The target was the metal-sulfur cluster biosynthetic enzyme of Sphaerotilus hippei.

Target sequence: MNPVVSPPLPMPPDLHAAVLDALARVHDPEMGENLVDLGLVLDVALAAGELRVTLIPTSVTCPMADVILDDAWVEVERICPPGLAVEVAMDWDTAWSPERLAPALKARFGW

Starting minibinder sequence: NNYRERKKEIFYIIMRDFLEAAAEFLRENREPGEEELERFGRRFKEEVKRRYGEEFGEEEQEMAEEFADHFIRKFRAAFA

In silico complex, binder last:
Amino acid sequence: MNPVVSPPLPMPPDLHAAVLDALARVHDPEMGENLVDLGLVLDVALAAGELRVTLIPTSVTCPMADVILDDAWVEVERICPPGLAVEVAMDWDTAWSPERLAPALKARFGW
Amino acid sequence: NNYRERKKEIFYIIMRDFLEAAAEFLRENREPGEEELERFGRRFKEEVKRRYGEEFGEEEQEMAEEFADHFIRKFRAAFA
């Protein structure tokens, strides 16, 4: 864990939307839905030299976390402006819950 | 890239096999006890080794066993 974090910069709305579109192309292999609809995107932040994405897992023992992180990195890198390094990390301390699901998925799963 | 795709492929294979085995198990054991669940888990892991032991390399077999353990653990937790 890196205790020193650069302060966040204002996030351009176009960049934020592009990152979410990129993450929506990544699917959780167990749940079969995209990361955005599953509520697995905890934070998207811009800092000096970095575009940071923080994800959460659906369970504390997710065996596919590394694959999901790599897939997310690839998709965000494709749309990342020059001069920014893409960082994707998993927050293992934030619990996922079904309340985080997109409204359409909540309806389909009976939430 | 090749690692990611292969890991996904193995995950889907084991998940498909697990869902089929779990469905069959539940049709025959409507209210399974802890002993029945434990036996089911052991049998499923043995089946994974038997079906894929010659096909999967060492690393792939380790992935398959990790995935089987994951699915078994979640399945048993639903009855706790």
């Amino acid at each position: 864990m890196n205790p020193v974090v650069s302060p966040p910069l204002p996030m351009p709305p176009d960049l934020h939307a592009a990152v979410l579109d990129a993450l929506a192309r990544v699917h959780d292999p167990e749940m079969g839905e995209n990361l955005v609809d599953l509520g697995l995107v905890l934070d998207v932040a811009l800092a000096a030299g970095e575009l940071r994405v923080t994800l959460i897992p659906t369970s504390v023992t997710c065996p596919m976390a590394d694959v999901i992180l790599d897939d997310a990195w690839v998709e965000v890198e494709r749309i990342c402006p020059p001069g920014l390094a893409v960082e994707v990390a998993m927050d293992w301390d934030t619990a996922w819950s079904p309340e985080r699901l997109a409204p359409a998925l909540k309806a389909r799963f009976g939430w | 890239n090749n690692y990611r795709e292969r890991k996904k492929e193995i995950f889907y294979i084991i998940m498909r096999d697990f869902l089929e085995a779990a469905a069959e198990f539940l049709r025959e054991n409507r209210e399974p006890g802890e002993e029945e669940l434990e036996r089911f888990g052991r049998r499923f892991k043995e089946e994974v080794k038997r079906r894929y032991g010659e096909e999967f390399g060492e690393e792939e077999q380790e992935m398959a066993e990790e995935f089987a353990d994951h699915f078994i653990r979640k399945f048993r937790a639903a009855f706790a």

Binding was never measured; all structures and outcomes here were computed predictions.

## Candidate 1

M15Q+F67I+R73Y was predicted to enhance affinity and became the current lead. On binder helix 3, Y73 lay against target V60 and T61, where arginine had only grazed T61, and H70 gained a hydrogen bond to T61. Binder I67 kept target P63 but lost M64, while Q15 on helix 1 eased away from target E30. Better coverage of the target loop may have helped, though no substitution was tested alone.

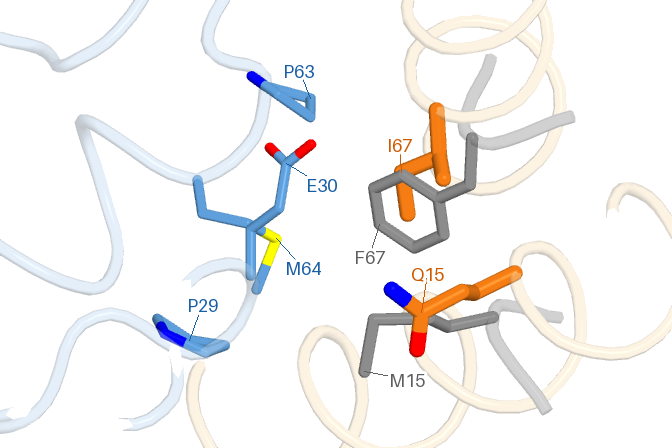
F67I and M15Q near target P29, E30, P63 and M64, with old side chains gray, new ones orange and target residues blue. Each close-up shows one of several predicted models, with close polar atoms joined by dashes; the text follows the consensus of the predictions, so the two can differ.

## Candidate 2

Against the target, K7Q+E66R+Y73F was predicted to perform far worse than the current lead. Binder K7 had formed a salt bridge with target D66 and a hydrogen bond to the P63 backbone; the shorter, neutral glutamine touched only V67. Binder R66 scarcely reached target P63, F73 lost target V60, and Y3 left target D66. The lost polar anchoring was a plausible cause.

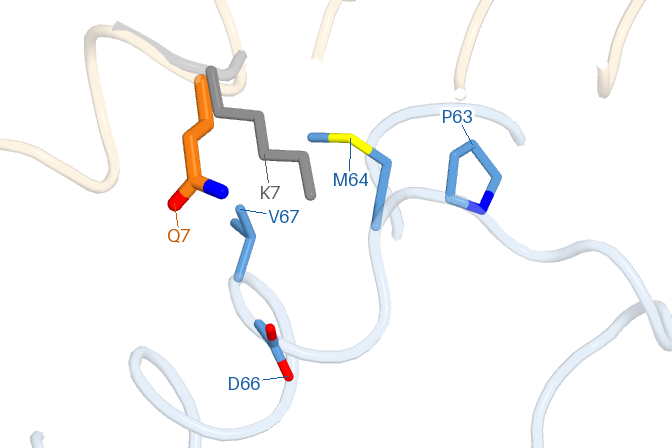
K7Q beside target P63, M64, D66 and V67.

## Candidate 3

In simulations, K8H+F11Y+Q15Y bound far less favorably than the current lead. No reliable pose emerged. The changes to helix 1 may have disturbed binder K8's salt bridge with target D71, or F11's seat among target P29, E30, P63 and M64.

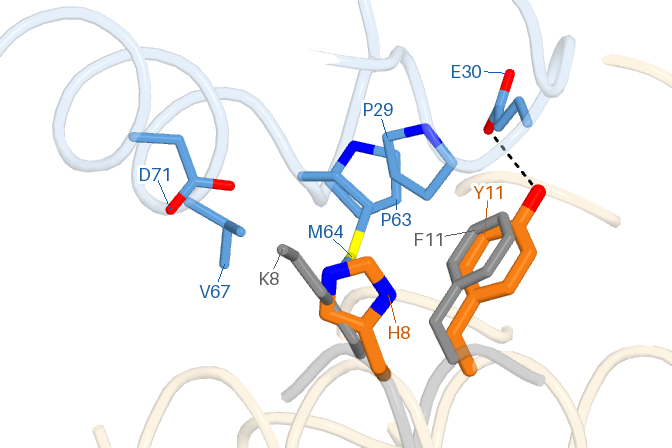
F11Y and K8H near target P29, E30, M64 and D71.

## Candidate 4

F11Y+I67F+H70Y sharply reduced predicted affinity. Binder F67 regained target M64, but Y11 touched only that methionine. Binder Y70 kept a hydrogen bond to target E30 and reached C62, yet lost histidine's bonds to T61, while binder Y73 came off target V60 and T61. The larger side chains may have fitted the loop poorly.

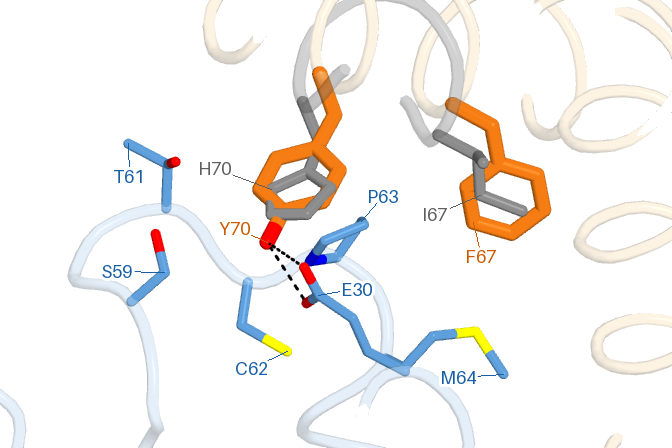
H70Y and I67F near target E30, T61, C62, P63 and M64.

## Candidate 5

Y3A+R4Q+E66K performed worse than the current lead in the prediction. Binder A3 lacked tyrosine's hydrogen bond to target D66, and binder K66 lost target P63. Binder Q4 exchanged a salt bridge with target D71 for a hydrogen bond to D70 and contact with V67, apparently too little to offset the losses.

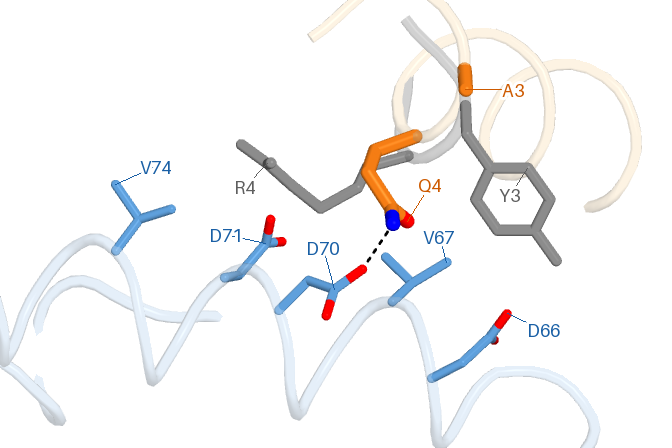
R4Q and Y3A beside target D66, V67, D70 and D71.

## Candidate 6

In the modelled complex, K8Q+E66D+K74M bound much less favorably than the current lead. Replacing the binder lysines removed salt bridges to target D71 and E30, with M74 resting on target S59 instead. The shortened binder D66 no longer reached target P63. Losing positive charge probably suited this acidic surface poorly.

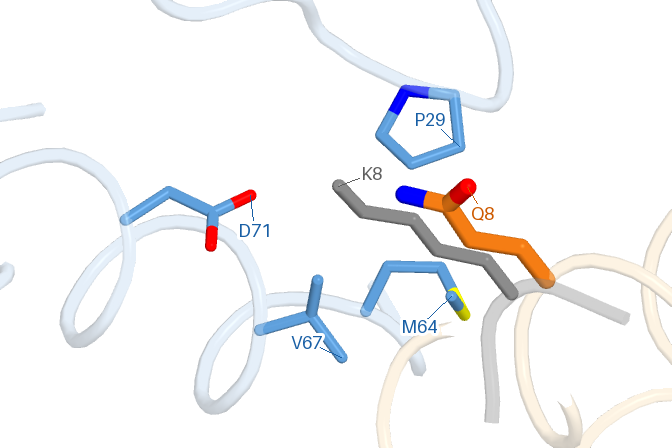
K8Q near target P29, M64, V67 and D71.

## Candidate 7

K8R+F11L+H70I was computed to be a strongly affinity-reducing change, and the binder could not be placed with confidence. Isoleucine had no way to reproduce binder H70's side-chain hydrogen bonds to target E30 and T61, and leucine lacked F11's broad ring. Either could have contributed.

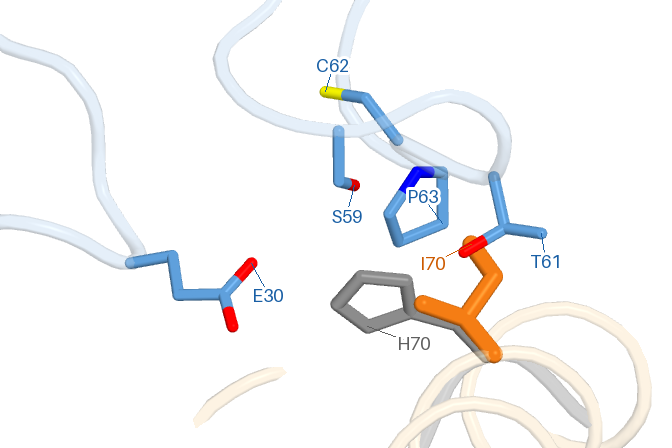
H70I laid onto the earlier design's pose, near target E30, T61 and P63.

## Candidate 8

K8L+Y12E+Y73L was predicted to perform about on par with the current lead and was not carried forward. Binder L8 traded target V67 and the D71 salt bridge for nonpolar contact with P29 and M64. Binder E12 lost target P29, and L73 kept target T61 but not V60. The lost contacts were either dispensable or balanced by the new ones.

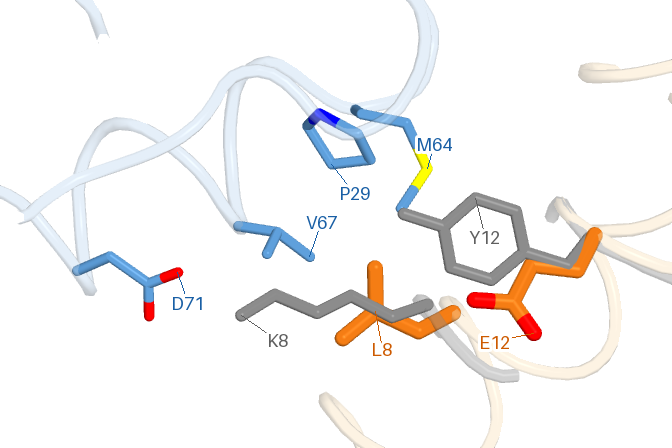
K8L and Y12E near target P29, M64, V67 and D71.

## Candidate 9

In simulations, K8E+F11Y+I67G bound far less favorably than the current lead, with no dependable pose. Binder E8 would have brought like charge toward target D71. Glycine removed the side chain that had met target P63 and may also have loosened binder helix 3.

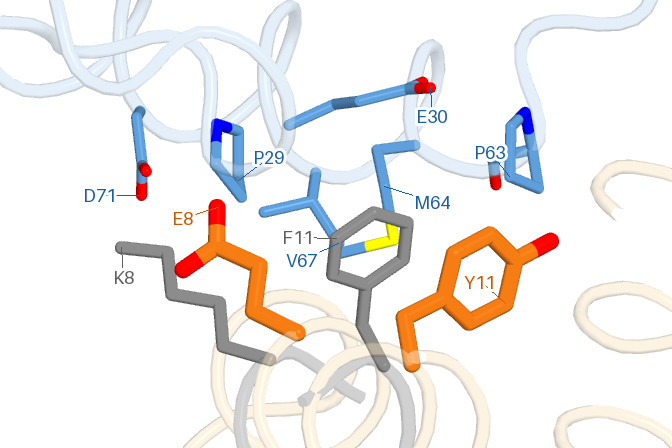
K8E and F11Y overlaid on the earlier design's pose, near target P29, E30, M64 and D71.

## Candidate 10

K7Y+K8Q+K74R greatly lowered predicted affinity and left the binder's placement uncertain. The original lysines had paired with target D66, D71 and E30, respectively. Only position 74 stayed positive, so helix 1 may have lost its attraction to the acidic target helix.

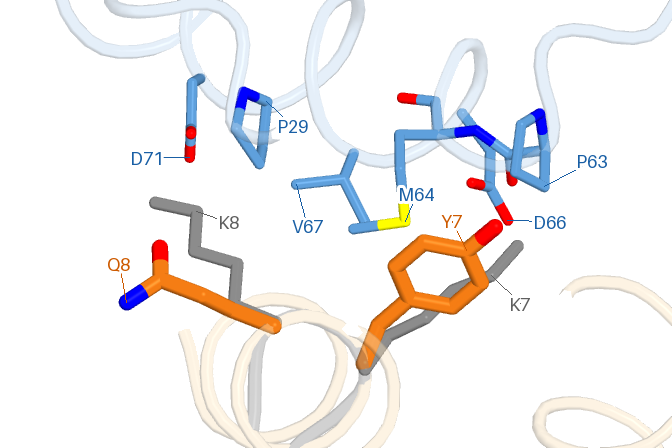
K8Q and K7Y laid onto the earlier design's pose, beside target P63, D66, V67 and D71.

## Candidate 11

Against the target, F11W+F71K+Y73E was expected to perform much worse than the current lead. Binder W11 kept phenylalanine's partners, but neighboring Y12 no longer rested against target P29. On binder helix 3, K71 lost a faint contact with target E30, E73 only brushed target T61, and H70 sat less snugly there. Both added bulk and new charges were possible causes.

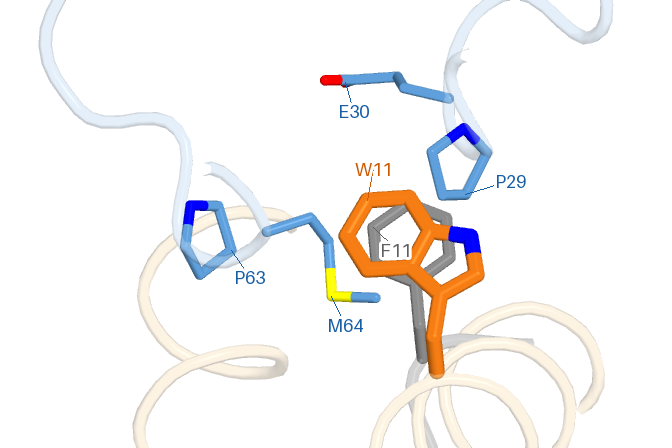
F11W among target P29, E30, P63 and M64.

## Candidate 12

Modelled binding of K7R+F11N+E66A was far less favorable than that of the current lead. No trustworthy pose was available to explain it. Small, polar asparagine was probably a poor replacement for binder F11 against the target's prolines and M64, and alanine shortened another side chain that had met target P63.

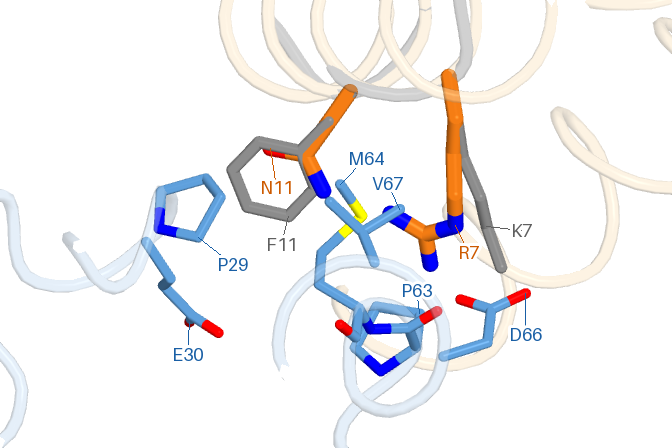
K7R and F11N overlaid on the earlier design's pose, near target P29, P63, M64 and D66.

## Candidate 13

Y3L+Q15E+I67N caused a large drop in predicted affinity. Binder L3 lost target D66, and E15 lost a slight contact with target E30, perhaps through charge repulsion. Binder N67 still met target P63 but offered it a more polar surface. A new salt bridge from binder R4 to target D70 evidently did not compensate.

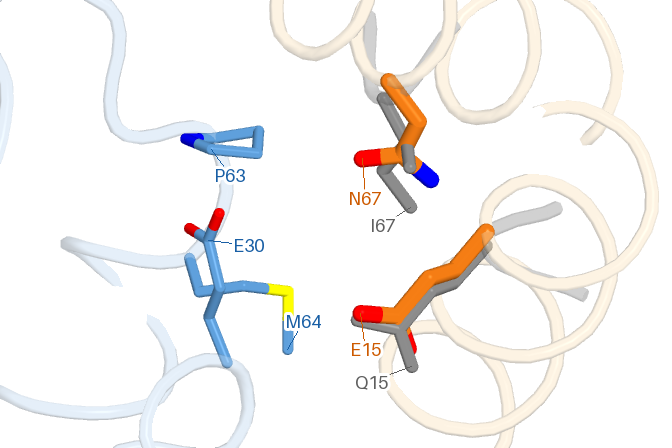
I67N and Q15E near target E30, P63 and M64.

## Candidate 14

R4T+G57D+R76K was predicted to perform better than the current lead and replaced it. Binder T4 gave up the salt bridge to target D71, kept D70 and added V67. Binder D57, in a loop, and K76, on helix 3, made no lasting target contact. Compact threonine may have fitted the target helix better, but indirect effects of the other substitutions could not be excluded.

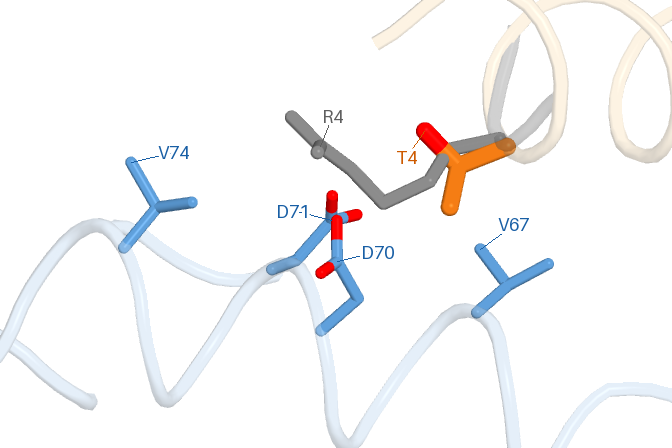
R4T beside target V67, D70, D71 and V74.

## Candidate 15

In simulations, Y12F+Q15T+H70S bound much less favorably than the current lead and gave no convincing pose. Phenylalanine lacked the hydroxyl available to binder Y12 for bonding to the target P29 backbone. Serine was probably too short to span target E30 and T61 as binder H70 had.

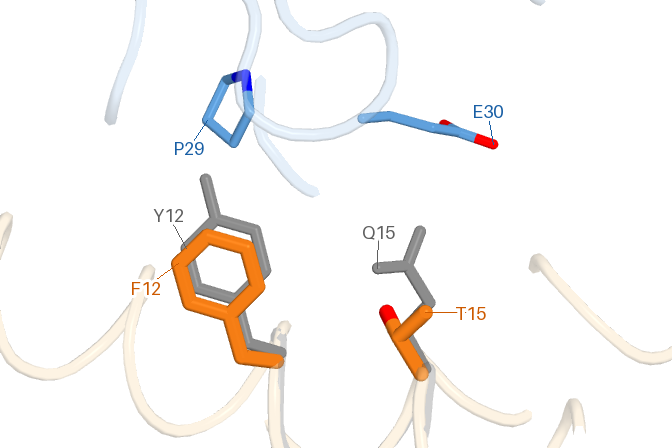
Y12F and Q15T laid onto the earlier design's pose, near target P29 and E30.

## Candidate 16

N1I+F11Y+Y12D was predicted to reduce affinity. Binder Y11 gained a hydrogen bond to target E30, but both it and D12 lost target P29. Binder position 1 stayed out of contact. Uncovering the proline may have cost more than the new bond returned.

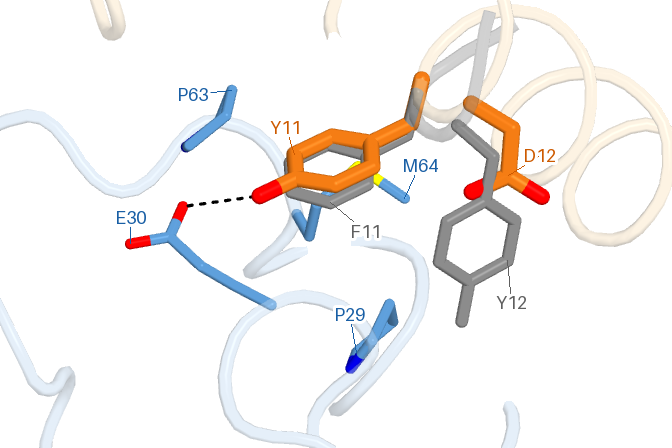
F11Y and Y12D near target P29, E30, P63 and M64.

## Candidate 17

K7R+Y12R+E66R performed far worse than the current lead in the prediction. Binder R7 kept the salt bridge with target D66 but lost M64 and the hydrogen bond to the P63 backbone. Binder R12 left target P29, and R66 only skimmed target P63. This suggested that added positive charge could not replace a close fit.

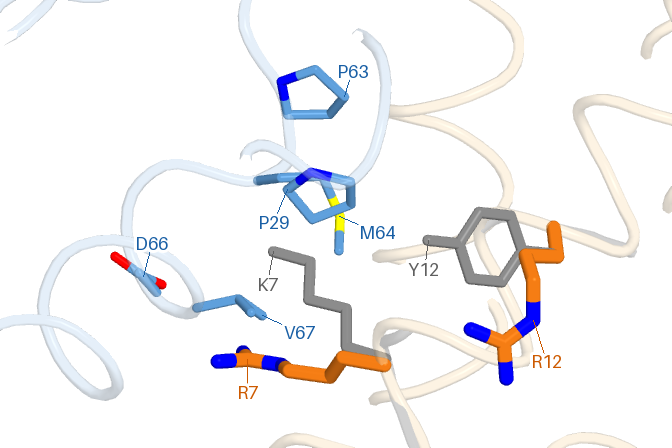
K7R and Y12R near target P29, P63, M64 and D66.

## What the predictions favored

The best design was candidate 14, carrying R4T+M15Q+G57D+F67I+R73Y+R76K. It was predicted to be far better than the start, with a confidently modelled interface.

Final sequence: NNYTERKKEIFYIIQRDFLEAAAEFLRENREPGEEELERFGRRFKEEVKRRYGEEFDEEEQEMAEEIADHFIYKFKAAFA

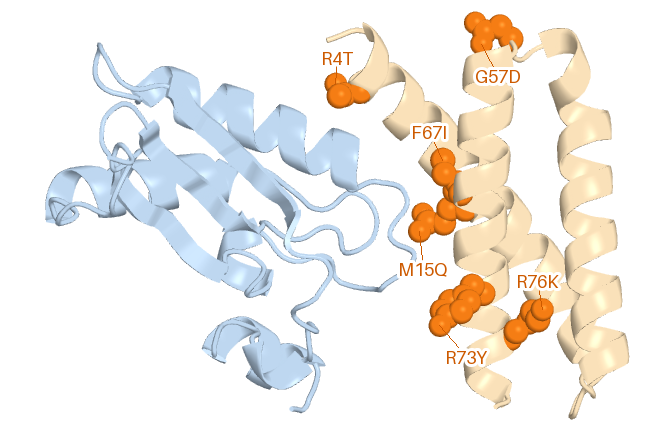
The final complex, with the target pale blue, the binder pale orange and side chains that differed from the start as orange spheres.

Substitutions always came in groups, so preferences at single positions remained inferences. On binder helix 1, the predictions favored phenylalanine at 11 against target P29, E30, P63 and M64, lysine at 7 joining target D66 to the P63 backbone, and tyrosine at 3 bonding to D66. Binder positions 4, 8 and 12 seemed more tolerant: threonine served at 4, and K8 and Y12 were once replaced without net cost.

On binder helix 3, they favored histidine at 70 bonding to target E30 and T61, lysine at 74 pairing with E30, and a large uncharged side chain such as tyrosine at 73 over T61. Binder E66 and I67 covered target P63.

Every candidate that replaced binder Y3, K7, F11, E66, H70 or K74 was predicted to fare worse, even with swaps as mild as F11Y or K7R. The predictions favored keeping nonpolar cover on the target's loops and well-placed polar partners for its acids, and avoiding trades of that fit for extra bulk or charge.